Shaping a minibinder against a phosphohexomutase domain

The binder covers the exposed edge of a beta strand, the loops beside it and parts of the flanking helices, a surface that mixes hydrophobic and charged side chains. The target is an alpha-D-phosphohexomutase alpha/beta/alpha domain-containing protein from a Marinimicrobia bacterium, and the binder has 73 residues.

Target sequence: MLIRSISGVRGLVKTDLLPKTCAAYAAGVHAMPPDGVIMIGRDSRPSGEQLSDAMVEILLNYGRDVISLGIVPTPRVQFMVERTDAVAGVVITASHNPIEWNGLKFIRGDGTFFPI

Starting binder: PANRPGYYIFYNPSDGDPGVSESSIPEDMSPRVIRIRLQSARIIEAELRDGEKLAATRRYIARLEAQLAEAEQ

Every structure and binding effect here is computed, not measured. Changes are always to the binder, and each design is built on and compared with the best so far, called the reference.

The binder's strand residue Y8 rests against target D65 and forms backbone hydrogen bonds with target V66 and S68. Is Y8E good or bad for binding? Very bad, the prediction says. Of those contacts only the S68 bond survives, although binder Y11 now reaches target V72 and R76. A carboxylate near D65 probably brings repulsion that unsettles the strand pairing.

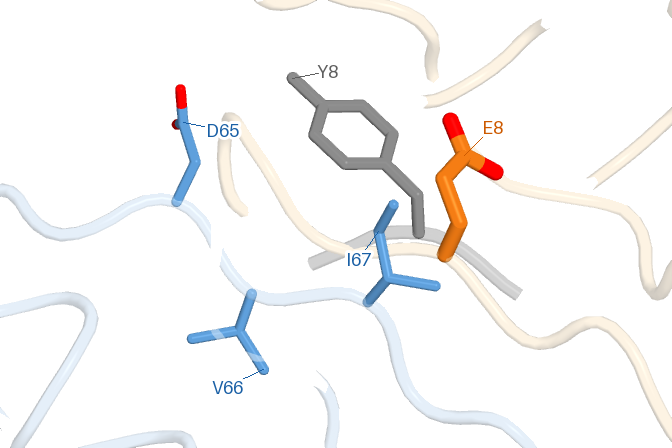
Y8E beside target D65, V66 and I67, with the old side chain gray, the new one orange and target residues blue. Throughout, dashed lines are the polar contacts of just the one model drawn; the discussion ignores those that don't recur across predictions.

R37, on the binder's second helix, only grazes target I67. Were the binder to carry R37K, how would it fare? Likely on par with the reference. Lysine grazes I67 too, and exchanging one long, positive side chain for another seems to matter little.

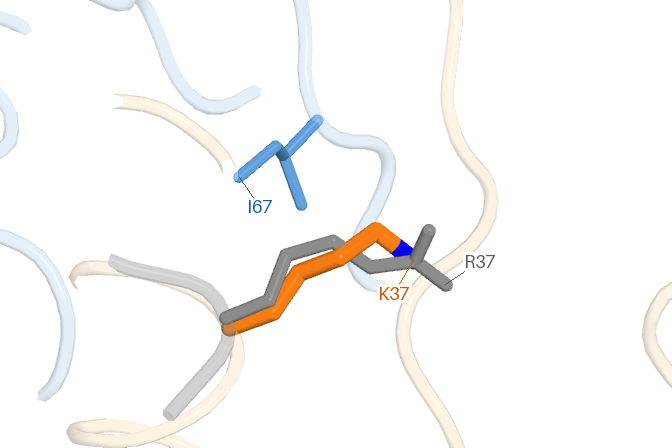
R37K beside target I67.

Q39, on the same helix, lies against target T84 and D85 and hydrogen-bonds to D85's side chain and backbone. Is the Q39D variant predicted to bind less well than the reference? Yes, much weaker binding is predicted. Aspartate keeps only the T84 contact. It is shorter, cannot donate hydrogen bonds and shares D85's charge, all of which may contribute.

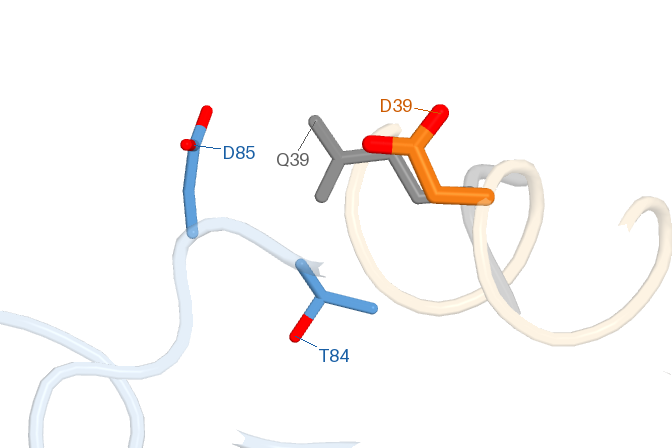
Q39D beside target T84 and D85.

Binder F10 pairs its backbone with target S68 and packs against target L69 and M80, while binder loop residue S30 brushes target D65. Is F10Y+S30N favourable or unfavourable? Strongly unfavourable, as modelled. N30 gains a hydrogen bond to D65, but Y10 loses S68 and M80 and scarcely meets L69. The added hydroxyl may suit this hydrophobic spot poorly, though either change could be responsible.

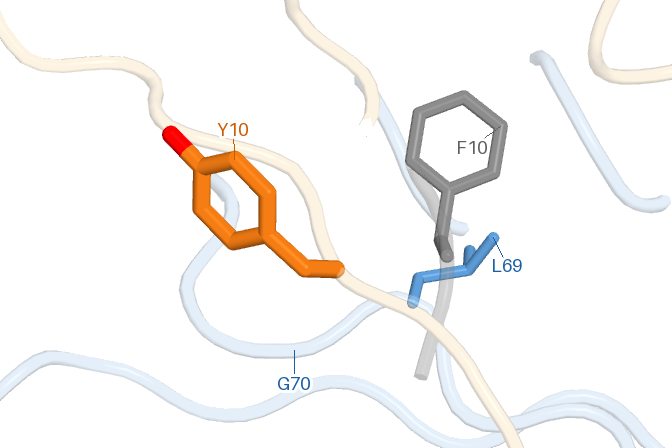
F10Y near target L69 and G70, with the old binder laid onto the new pose.

On the binder's second helix, I43 nestles against target F79, M80 and R83, and I44 lightly touches target R76. Is binding lost with I43M+I44D? Yes, predicted binding declines sharply. The variant has no reliable placement on the target. Disturbed packing or a weakened helix is plausible, but the two changes cannot be separated.

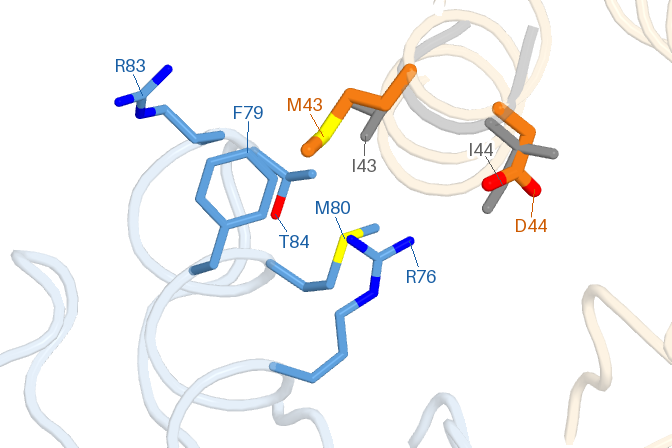
I43M+I44D laid onto the earlier design's pose, near target R76, F79, M80 and R83.

Binder V33 sits against target D65 at the start of that helix. Would V33F be good or bad for binding? It is predicted to be very bad. No convincing complex emerges, perhaps because a phenyl ring needs more room than the valine site offers.

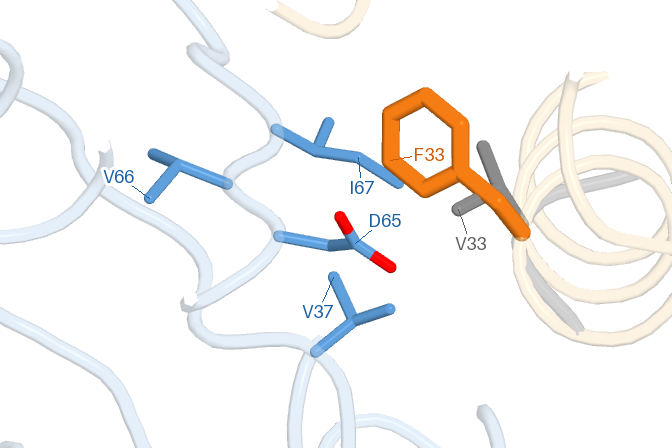
V33F near target V37, D65, V66 and I67.

Back at binder Q39, with its hydrogen bonds to target D85, how would Q39N fare? Likely far worse than the reference. The binder's position becomes uncertain. Asparagine keeps the neutral amide but is a carbon shorter, so taken with Q39D, the result suggests that reach matters here.

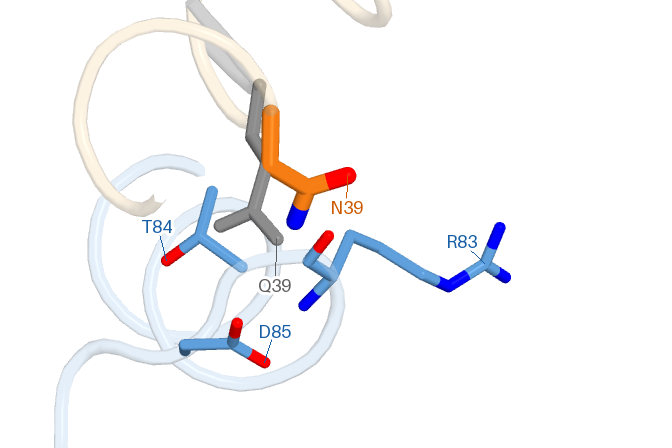
Q39N laid onto the earlier design's pose, near target R83, T84 and D85.

Binder R32 forms a salt bridge with target D35 and lies across target G36 and V37. Should we expect R32Y to bind less well? Yes, it is predicted to bind far less well. Tyrosine keeps the packing and hydrogen-bonds to the backbone of target V37 and D85, but these bonds apparently cannot replace the lost charge pair.

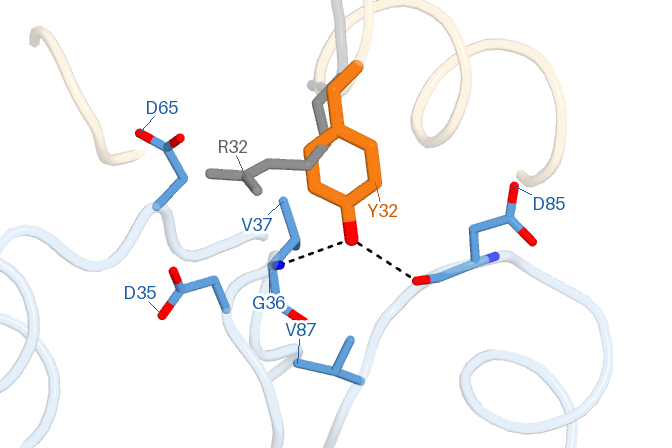
R32Y near target D35, G36, V37 and D85.

S24, on the binder's first helix, has no lasting target contact, and S40, on the second, just brushes target M39, M80 and T84. Does S24T+S40M look favourable or unfavourable? Favourable in the prediction, and this design becomes the reference. M40 packs against target M39, I67 and M80, while binder P1 gains target D53 and V56 and binder R4 gains target L60. Methionine filling a hydrophobic hollow is an appealing explanation. T24 still makes no steady contact, but neither change is tested alone.

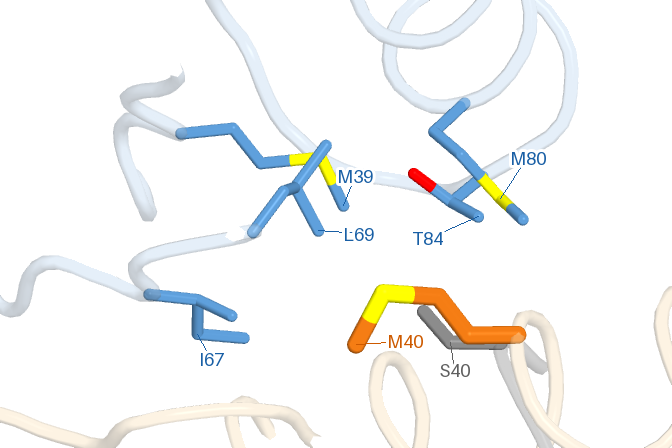
S40M among target M39, I67, L69, M80 and T84.

The binder's strand residue Y7 now covers target V56, L60, V66 and S68, and its helix residue I36 meets target V37, I67, T84 and D85. Is binding lost with Y7R+I36V? Yes, modelled binding declines. R7 makes backbone-mediated hydrogen bonds to target D65 and V66 but gives up the tyrosine's packing, and V36 loses T84. Binder Y8 takes over V56 and L60, while P1 and R4 lose their new contacts. The strand appears to shift, though the blame cannot be pinned on one change.

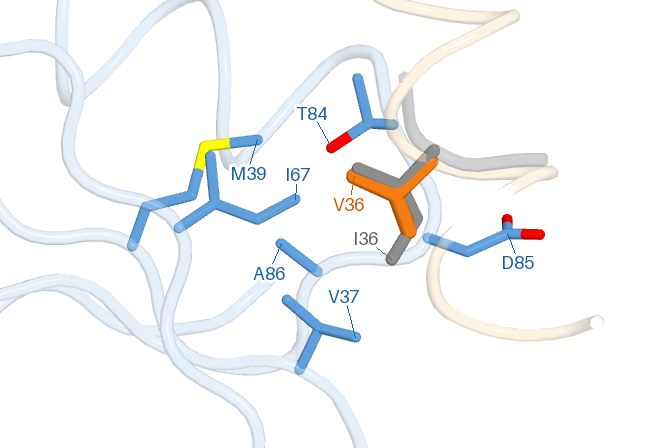
I36V near target V37, I67, T84 and D85.

Binder I9 only skims target S68, and binder loop residue N12 has no regular partner. Is I9P+N12R good or bad? Neither, by prediction. P9 still skims S68, and R12 hydrogen-bonds to the backbone of target L69 and I71, while binder Q39 loses its packing on target D85. Gains and losses may cancel.

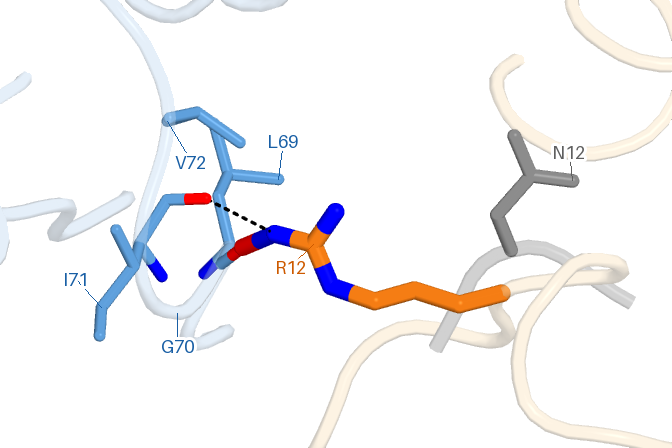
N12R near target L69, G70, I71 and V72.

In the current reference, binder F10 bonds to the backbone of target S68 and leans on target L69. How would a binder carrying F10I fare? Probably about as well as the reference. Isoleucine keeps the backbone bond and packs against target I67 instead, suggesting that an aromatic ring is optional here.

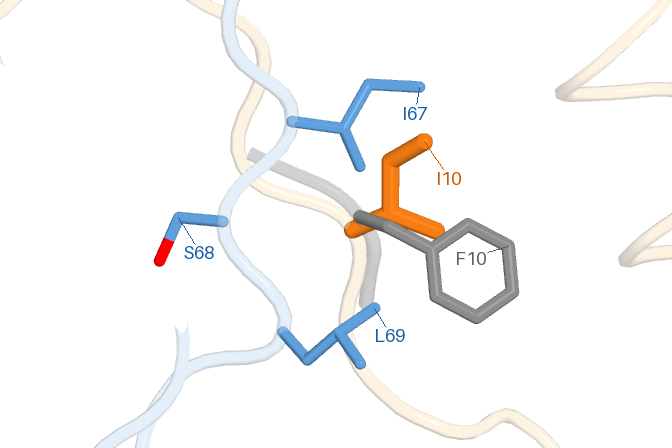
F10I beside target I67, S68 and L69.

At the binder's tip, P1 rests on target D53 and V56, while binder I9 has just its faint touch on target S68. Is weaker binding predicted for P1L+I9V? No, comparable binding is expected. Both new residues keep their predecessors' contacts, as might be expected of swaps among nonpolar side chains.

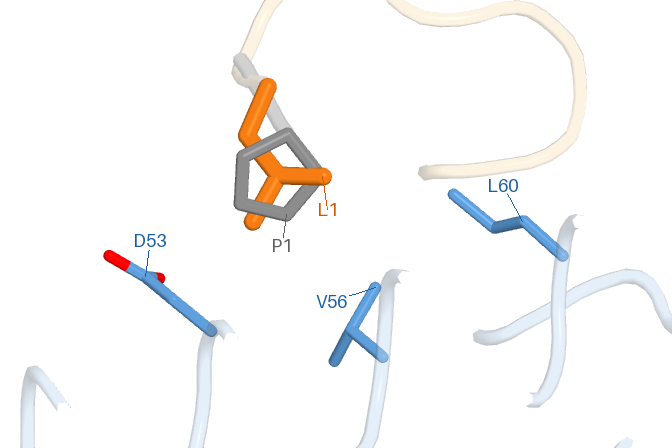
P1L near target D53, V56 and L60.

Staying with binder I9 and its slight contact with target S68, is I9T favourable or unfavourable? Neither; the prediction looks neutral. Threonine touches S68 just as lightly, though binder F10 slips off target L69. The side chain at position 9 seems to contribute little.

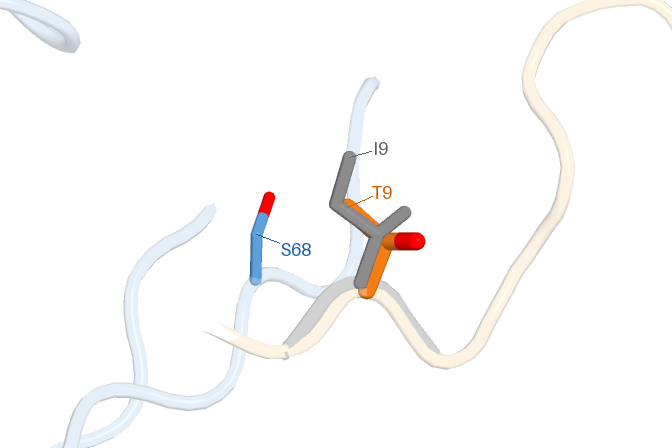
I9T beside target S68.

A66, on the binder's third helix, makes no steady contact with the target. Is binding lost with A66E? No, a gain is predicted, and this design becomes the reference. Glutamate makes no steady contact either, so the interface contacts do not explain the improvement.

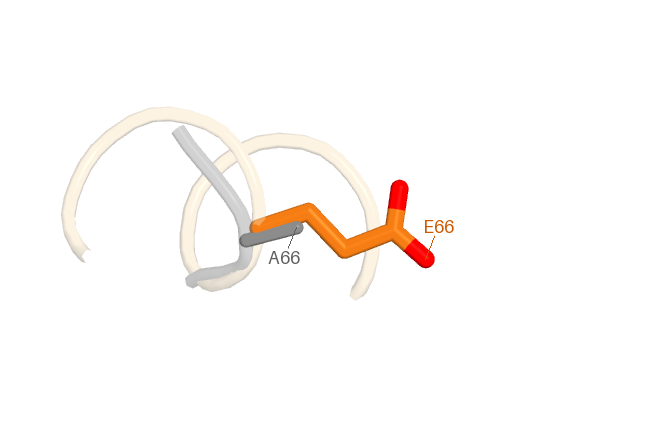
A66E, with no target residue close enough to be drawn.

Binder R32 still forms its salt bridge with target D35, and binder Q39 its hydrogen bonds with target D85. Is R32N+Q39H good or bad for binding? Very bad, as computed. N32 hardly reaches target G36 and V37, and H39 touches target T84 and bonds to the backbone of target R83. Both original polar links are gone, which fits the earlier single changes at these positions.

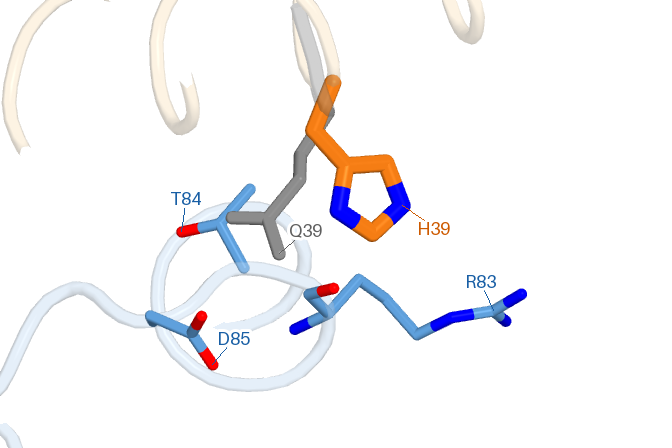
Q39H near target R83, T84 and D85.

Binder R37 remains in only glancing contact with target I67. Were the binder to carry R37F, how would it fare? Likely better than the reference, which it replaces. Phenylalanine packs against I67, and a nonpolar ring probably suits that side chain better than arginine or lysine does.

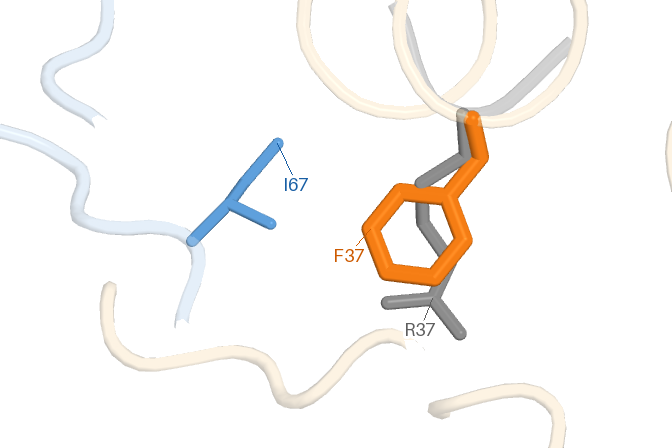
R37F beside target I67.

Binder P1 continues to sit on target D53 and V56. Should we expect P1I to weaken binding? No, similar binding is expected. Isoleucine keeps both contacts and adds target E57, apparently too peripheral a gain to matter.

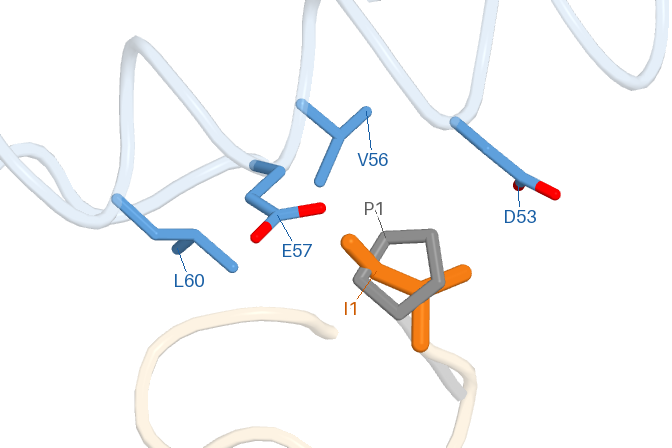
P1I near target D53, V56, E57 and L60.

The best design overall carries S24T+R37F+S40M+A66E. It is predicted to bind far better than the starting binder, with a confidently modelled interface.

Final binder: PANRPGYYIFYNPSDGDPGVSESTIPEDMSPRVIRIFLQMARIIEAELRDGEKLAATRRYIARLEEQLAEAEQ

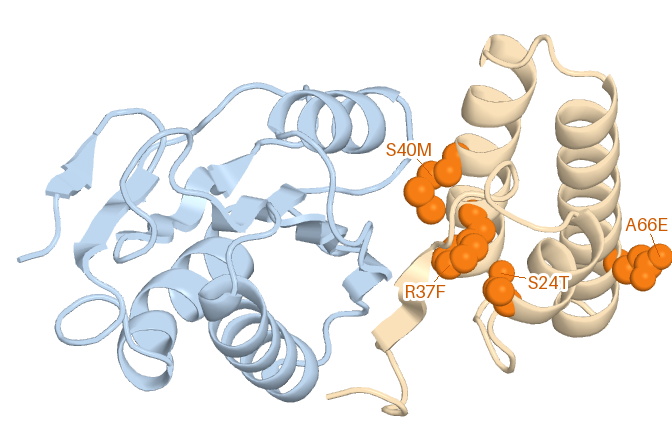
The final complex, with the target pale blue, the binder pale orange and side chains that differ from the start as orange spheres.

The predictions favor a binder whose strand pairs with target V66 and S68 through the backbone of positions 6, 8 and 10. They favor keeping tyrosine at binder positions 7 and 8, with phenylalanine or isoleucine at 10. Binder positions 1 and 9 tolerate several side chains.

Along the binder's second helix, they favor hydrophobic cover for target V37, M39, I67, F79 and M80, supplied by a compact V33 together with I36, F37, M40 and I43. Around that patch, binder R32 offers a positive charge to target D35, and binder Q39 offers an amide long enough to reach target D85. Binder E47 pairs with target R76, though it is never varied.

What the predictions discourage is an acid facing target D65 or D85, a bulky ring at binder position 33, a shorter side chain at 39, and trading the salt bridge at 32 for neutral hydrogen bonds.